Designing a minibinder for a bacterial peptide ABC transporter substrate-binding protein

The target is a bacterial peptide ABC transporter substrate-binding protein, or possibly one domain of it.

Target sequence: MRTIPEKDWKQMRSLKARVLDDACARIVTSVESIVQKREGRNHEAYLELWDLLHKEDDKIAAMFDDLKRSTAFFKLAAWQIHGLVSDSDLALFTEETQGAVKAINKYARER

Starting binder: NSEREDYKEYLDILSLYEDKFSEEAKKRLEQIKRELEAGVSPEDLKEALRKFLEYLKENHPELKEFVEMIEEYLQ

Predicted structure:
């Protein structure tokens, strides 16, 4: 069973702060959209905000809390399939890690 | 415990790919996550996860290799 190379683990951790901020920016953009449509429906908008933040927080926790070497390839692949890690970002990793991420996402990227 | 934490980690990973699942598959995943929160035994959680992975292979054959990679790491 392959484990992420130590240099790639360090690279992944160095990307985490930016990747987390980008994920949060998408959430905040969705918050702005709900707020913009609140006139005449403030109670509905409030409930929509609650639902959005609750669901998105679960995803944030799943992506970023307590990162482990043992599942790092799957977490990095998840960052990419969610559009948070580009091909240029992946190019910073060794070929082994790029290959693992590509293999994990090969069939998950089907249109 | 350590095994329980591993199973939770893979349930989290699966939920990050749930956009690829049918509504029924999402519902099954949600139920397993509730069982984890309710404190079911590691043995029951492992069995529930294994059954869910077989369900995914049968109902989402396009995800077969993704599922098999998860199974390999669970070994």
């Amino acid at each position: 069973m392959r484990t992420i190379p130590e240099k790639d683990w360090k690279q992944m951790r160095s990307l985490k702060a930016r990747v987390l901020d980008d994920a949060c920016a998408r959430i905040v953009t969705s918050v702005e959209s709900i707020v913009q449509k609140r006139e005449g429906r403030n109670h509905e908008a409030y409930l929509e905000l609650w639902d959005l933040l609750h669901k998105e927080d679960d995803k944030i926790a799943a992506m970023f809390d307590d990162l482990k070497r043992s599942t790092a390839f799957f977490k990095l692949a998840a960052w990419q399939i969610h559009g948070l890690v580009s091909d240029s970002d992946l190019a910073l990793f060794t070929e082994e890690t790029q290959g693992a991420v590509k293999a994990i996402n090969k069939y998950a990227r089907e249109r | 415990n350590s095994e329980r934490e591993d199973y939770k980690e893979y349930l989290d990973i699966l939920s990050l790919y749930e956009d690829k699942f049918s509504e029924e598959a999402k519902k099954r995943l949600e139920q397993i996550k509730r069982e984890l929160e309710a404190g079911v035994s590691p043995e029951d959680l492992k069995e529930a996860l294994r059954k869910f992975l077989e369900y995914l292979k049968e109902n989402h054959p396009e995800l077969k290799e993704f599922v098999e990679m998860i199974e390999e790491y669970l070994q």

Every structure and binding outcome here is predicted by computation, and none is measured.

1. What is the expected affinity change for E5D+D12R+I13L+I70V? A large decrease. Binder R12, L13 and V70 keep their predecessors' partners, with L13 still against target T71, F74 and K75. Elsewhere, binder E9 loses its hold on target T71. Subtle changes in shape may disturb the fit, but the contacts do not explain so large a drop.

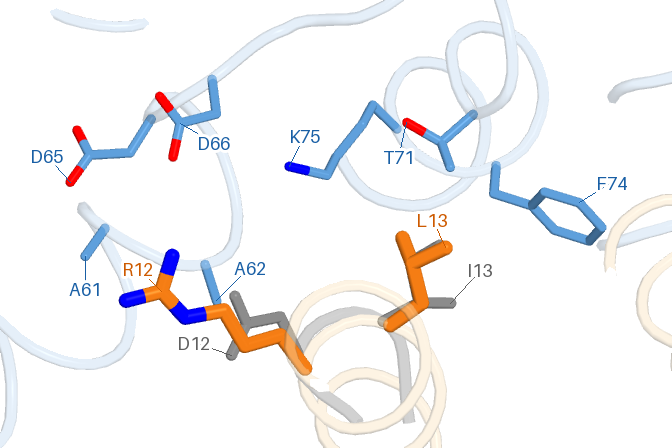
I13L and D12R near target A62, T71, F74 and K75, with old side chains gray, new ones orange and target residues blue. Only one of the repeated predictions is pictured each time, with dashes for its possible hydrogen bonds; only those that persist from model to model count as bonds in the text.

2. Where does Y10I+L14F+E65I+I70L land relative to the current lead, still the starting binder? On par in predicted binding. Binder I10 gives up the tyrosine's contact with target T71 and F74, while I65 trades a hydrogen bond to target Y107 for nonpolar contact with A103 and Y107. Binder L70 stays against target F74, and F14 is off the interface. Losses and gains may cancel.

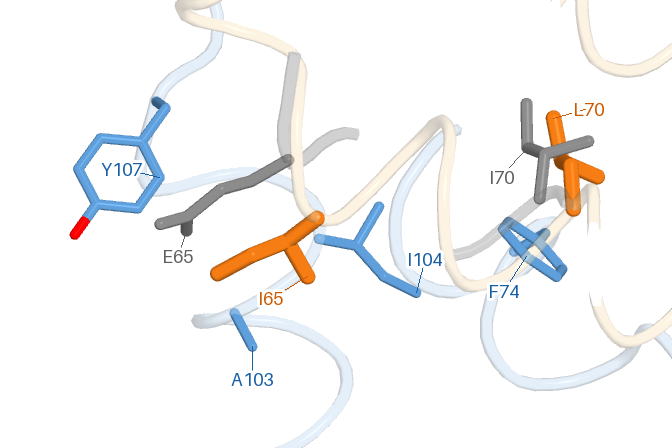
E65I and I70L beside target F74, A103, I104 and Y107.

3. What is the predicted binding outcome of Y17W+E62K+Y73H? An improvement, making this candidate the current lead. In the binder's first helix, W17 gives up the tyrosine's hydrogen bonds but lies against target A77, A78, I81 and I104, a nonpolar patch that plausibly suits the larger ring. Binder loop residue K62 settles against target Y107, and H73 preserves the contacts with target M1, R2 and F74. No substitution can be credited alone.

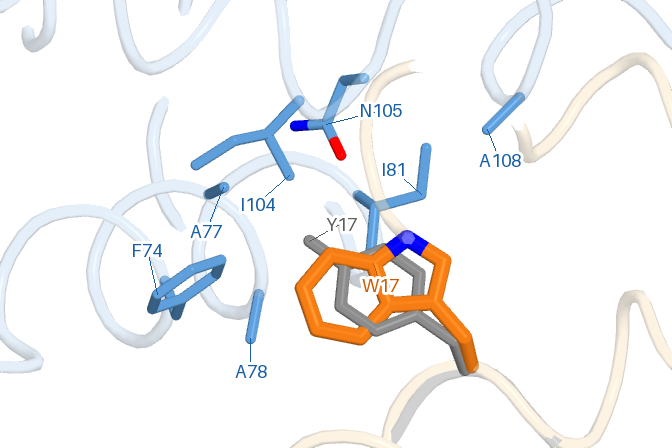
Y17W among target A77, A78, I81 and I104.

4. Is E9N+L16E+K62R+I70F likely to be harmful to binding? Yes, likely very harmful, and the model cannot place the binder reliably. In the current lead, binder L16 rests against target K59, A62, M63 and A78. Putting a charge on that largely nonpolar surface could be costly, and N9 cannot reproduce the salt bridge from binder E9 to target K75.

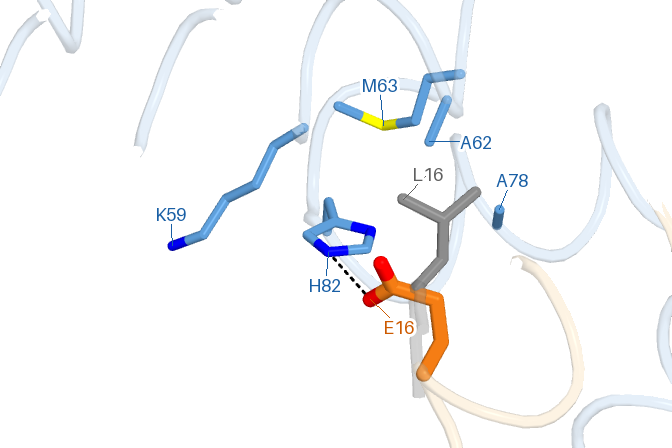
L16E with target K59, A62, M63, A78 and H82.

5. Is the binder with E5R+E65V+F66L+V67A predicted to be weaker or stronger? Stronger, and all these substitutions carry forward into the current lead. In the binder's fourth helix, V65 exchanges a salt bridge to target K106 for nonpolar contact with A103 and I104, while L66 still meets target F74 and I104. Binder R5 and A67 make no lasting target contact, but D6 gains a salt bridge to target K68. Better nonpolar fit and the new charge pair may both contribute.

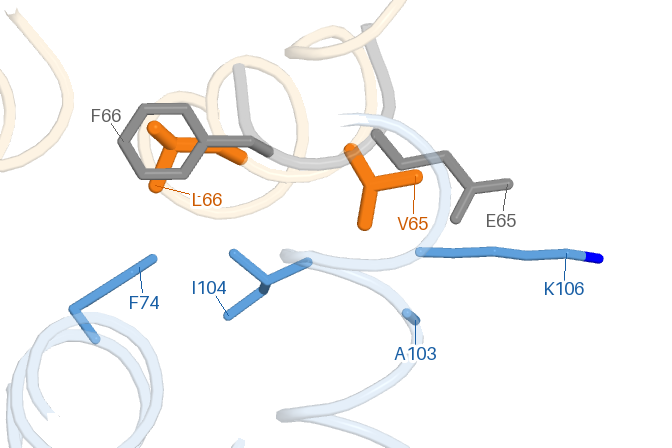
F66L and E65V beside target F74, A103, I104 and K106.

6. Is it true that E9P+L16F+K62P+M69V would leave binding unaffected? No, predicted binding drops sharply, and no trustworthy complex emerges. Proline at binder position 9 removes the charge that pairs with target K68 and K75, and may distort the first helix. Binder F16 could crowd the leucine's site, while V69 may fall short of target F74 and I104.

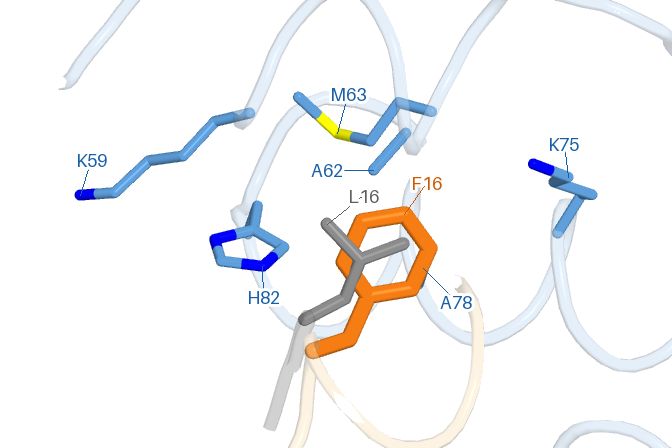
L16F with target K59, A62, M63, A78 and H82.

7. What is the expected affinity change for N1S+W17F+H73Y? A decrease. Binder F17 covers the same nonpolar residues as tryptophan but lacks the ring NH that bonds to target N105 in the current lead. Binder Y73 bonds to the backbone of target R2 instead of S70, and S1 is off the interface. The missing N105 bond is a plausible cause, though not an isolated one.

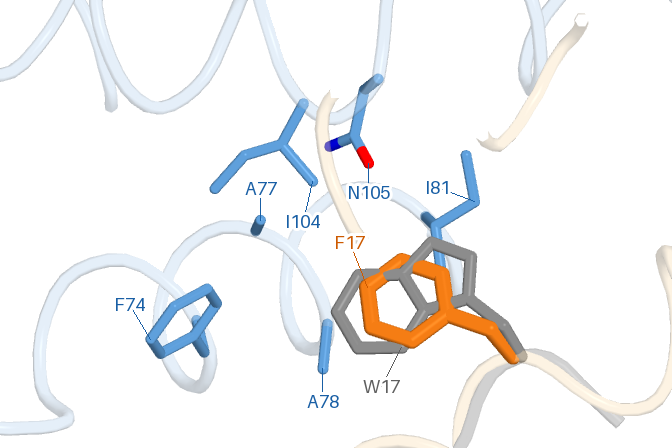
W17F among target A77, A78, I81, I104 and N105.

8. Where does Y10R+L16P+K20R+L66I land relative to the current lead? Far below it in predicted binding. Binder R10 leaves target T71 and F74, P16 loses target K59, R20 loses target A108, and I66 loses target I104. The salt bridges to target K68 also disappear. Proline within the binder's first helix probably adds strain to these scattered losses.

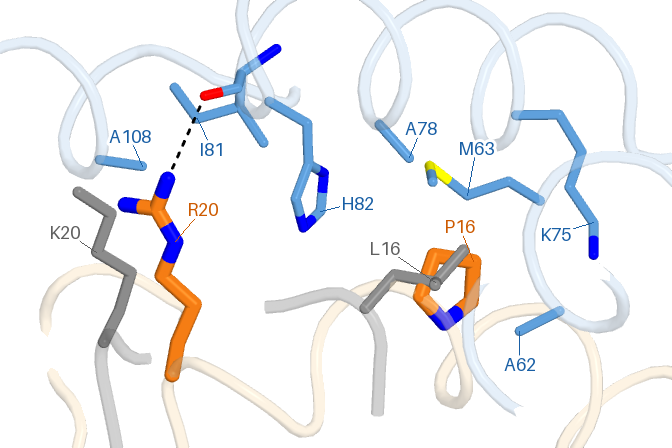
L16P and K20R near target A62, M63, A78, I81, H82 and A108.

9. What is the predicted binding outcome of W17F+K20A+H73Y? A reduction. Binder F17 again lacks the bond to target N105, and A20 is too short to keep the lysine's contacts with target I81 and A108. This candidate shares W17F+H73Y with candidate 7, which casts suspicion on that pair without separating its members.

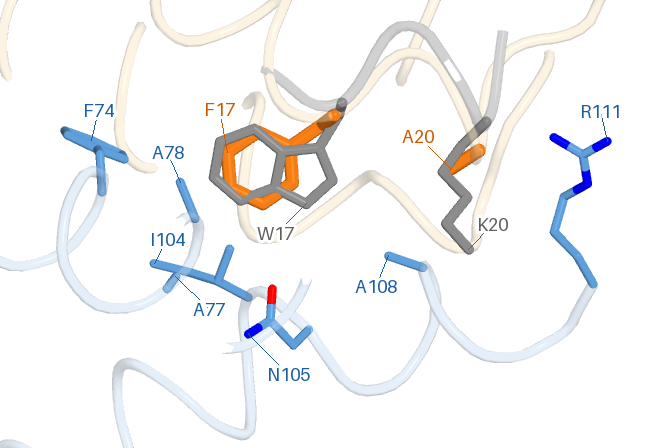
W17F and K20A near target A78, I104, N105, A108 and R111.

10. Is L16Q+K62M+V65F+L66M likely to be harmful to binding? Yes, likely very harmful. Binder Q16 adds a hydrogen bond to target H82 but lets go of K59, A62 and M63. Binder M62, F65 and M66 retain the old partners. The visible loss is thus at position 16, where a polar bond seems a poor replacement for leucine's fit.

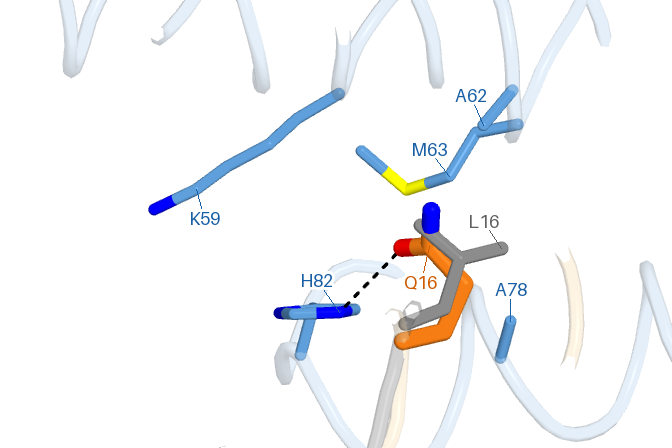
L16Q with target K59, A62, M63, A78 and H82.

11. Is the binder with E9Q+K62H+L63F+V65F predicted to be weaker or stronger? Much weaker. Uncharged binder Q9 hydrogen-bonds to target K68 but forfeits the salt bridges to K68 and K75, and binder D6 loses its bridge too. Binder H62, F63 and F65 keep similar contacts, although their rings may fit less well. V65F also appears in candidate 10, so the lost charge is not the only suspect.

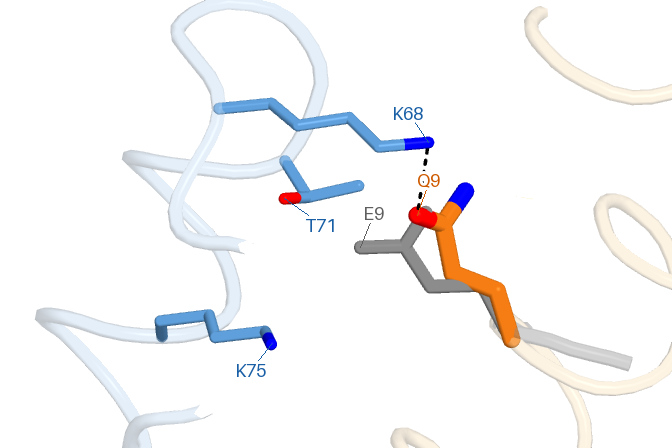
E9Q beside target K68, T71 and K75.

12. Is it true that E9M+W17L+K20W+H73L would leave binding unaffected? No, predicted binding falls steeply, and the binder's placement is uncertain. The replaced side chains supply hydrogen bonds to target T71, N105 and the backbones of A108 and S70. Greasier replacements probably cannot maintain that network, and binder L17 offers less surface than tryptophan.

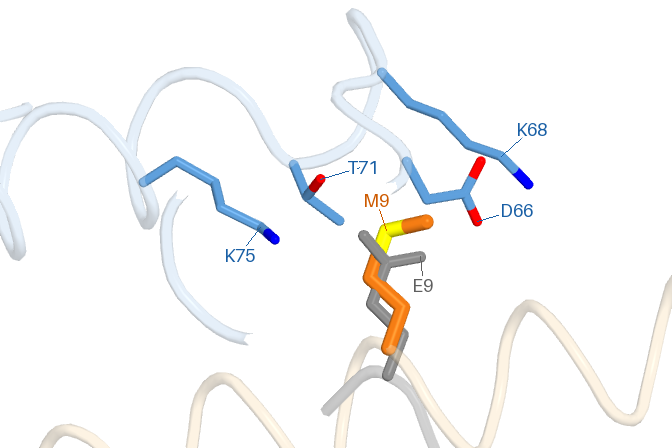
E9M near target D66, K68, T71 and K75.

13. What is the expected affinity change for E9Q+L66V+I70F? A large decrease. Binder Q9 turns to the backbone of target D66. The shorter binder V66 loses target F74, as do binder Y10 and I13, while F70 keeps touching it. One reading is that the swapped side-chain sizes disrupt the cluster around target F74.

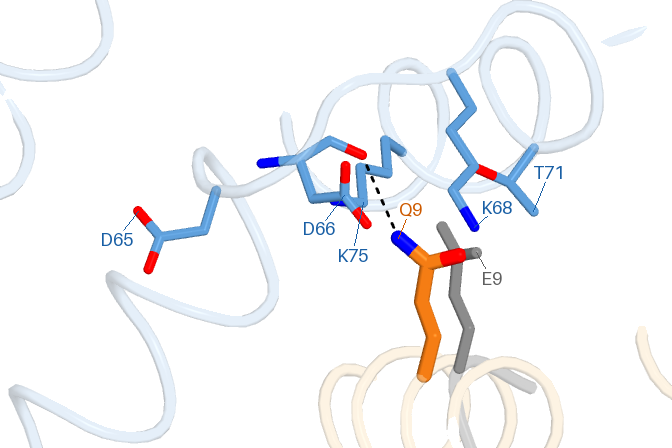
E9Q near target D66, K68, T71 and K75.

14. Where does L16A+K20P+L66F land relative to the current lead? Far below it in predicted binding, with no dependable bound arrangement. Binder A16 probably leaves a gap by target A62, M63 and A78, and P20 may disturb the first helix. Binder F66 is compatible with the starting complex, so it is a less obvious suspect.

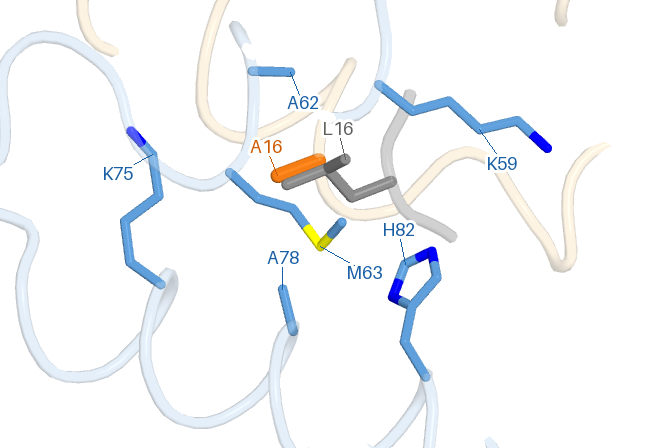
L16A with target K59, A62, M63, A78 and H82.

15. What is the predicted binding outcome of K62L+L63E+L66V? A large reduction. In the binder's loop, L62 adds contact with target A108 and E63 forms a salt bridge to target R111. However, binder V66 reaches neither target F74 nor I104, and binder D6 and E9 lose bridges to target K68 and K75, respectively. Gains at the rim apparently do not offset these losses.

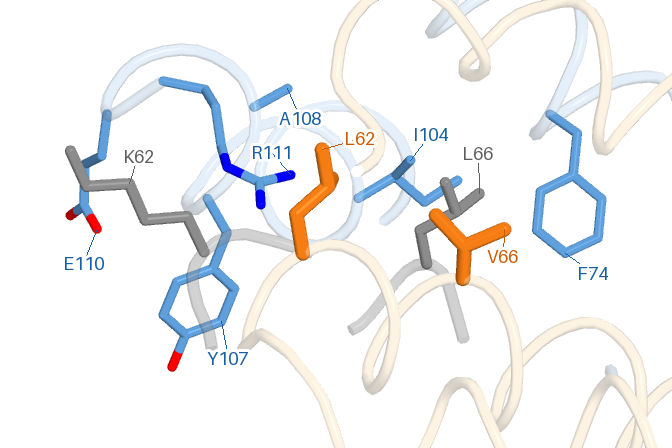
K62L and L66V near target F74, I104, Y107 and A108.

16. Is E9Q+Y10V+V40A likely to be harmful to binding? No, likely neutral, and the current lead stays. Binder Q9 trades its salt bridges for a bond to the backbone of target D66, V10 leaves target T71 and F74, and A40 is off the interface. Neither binder E9 nor Y10 appears essential here, suggesting that the accompanying substitutions matter in candidates 11 and 13.

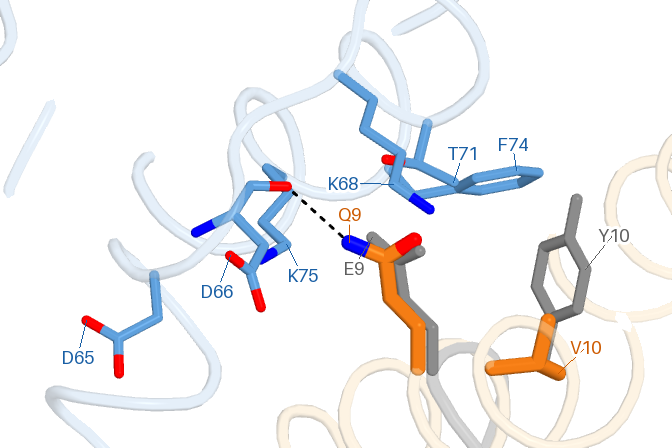
E9Q and Y10V near target D66, K68, T71, F74 and K75.

17. Is the binder with L16M+K62V+V65A+L66R predicted to be weaker or stronger? Much weaker, with no reliable docking. Binder R66 would put a charge where leucine meets target F74 and I104, and A65 offers less surface to target A103 and I104. Binder M16 remains nonpolar, but its own effect cannot be separated from the others.

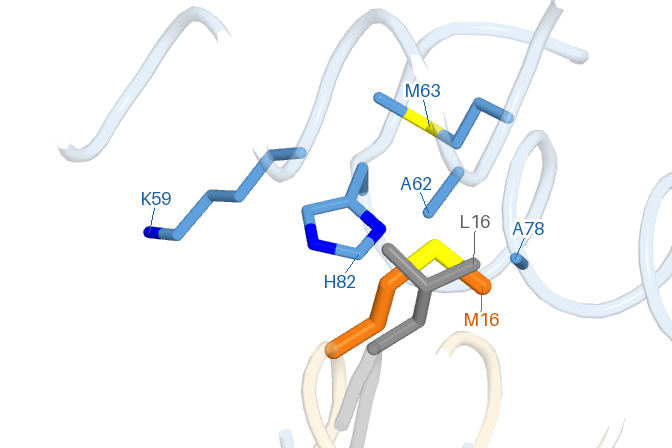
L16M with target K59, A62, M63, A78 and H82.

The best design is candidate 5, which carries E5R+Y17W+E62K+E65V+F66L+V67A+Y73H. Its predicted binding is far better than the starting binder's, and its interface is modelled with confidence.

Final binder: NSERRDYKEYLDILSLWEDKFSEEAKKRLEQIKRELEAGVSPEDLKEALRKFLEYLKENHPKLKVLAEMIEEHLQ

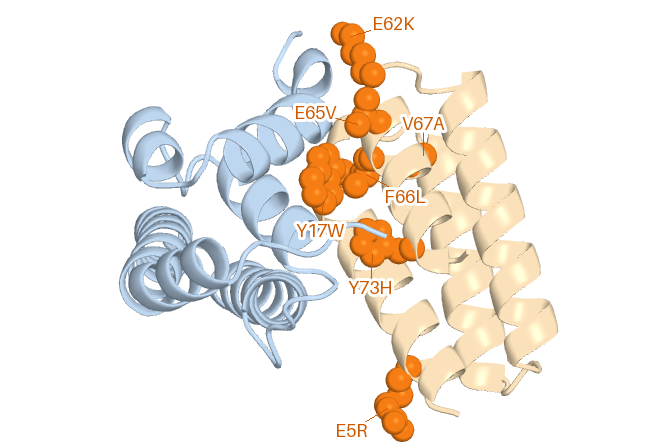
The whole final complex, with the target pale blue, the binder pale orange and side chains that differ from the start shown as orange spheres.

The predictions favor well-fitted nonpolar side chains from the binder's first and fourth helices. Binder I13, L66, M69 and I70 surround target F74, and a compact V65 meets target A103 and I104. Leucine is favored at binder position 16, against target A62, M63 and A78, since every candidate replacing it fares far worse, though always alongside other changes. Tryptophan at position 17 combines coverage of target A77, A78, I81 and I104 with a hydrogen bond to N105.

Around this core, the favored design places binder K20 by target I81 and A108, K62 against target Y107, and H73 by target M1, S70 and F74. Acidic binder D6 and E9 complement target K68 and K75, although glutamine at 9 and smaller nonpolar residues at 10 can be tolerated. The predictions argue against prolines in the first helix, polar or undersized residues at 16, valine or arginine at 66, phenylalanine at 65 or 70, and W17F together with H73Y, with each caution resting on combined substitutions.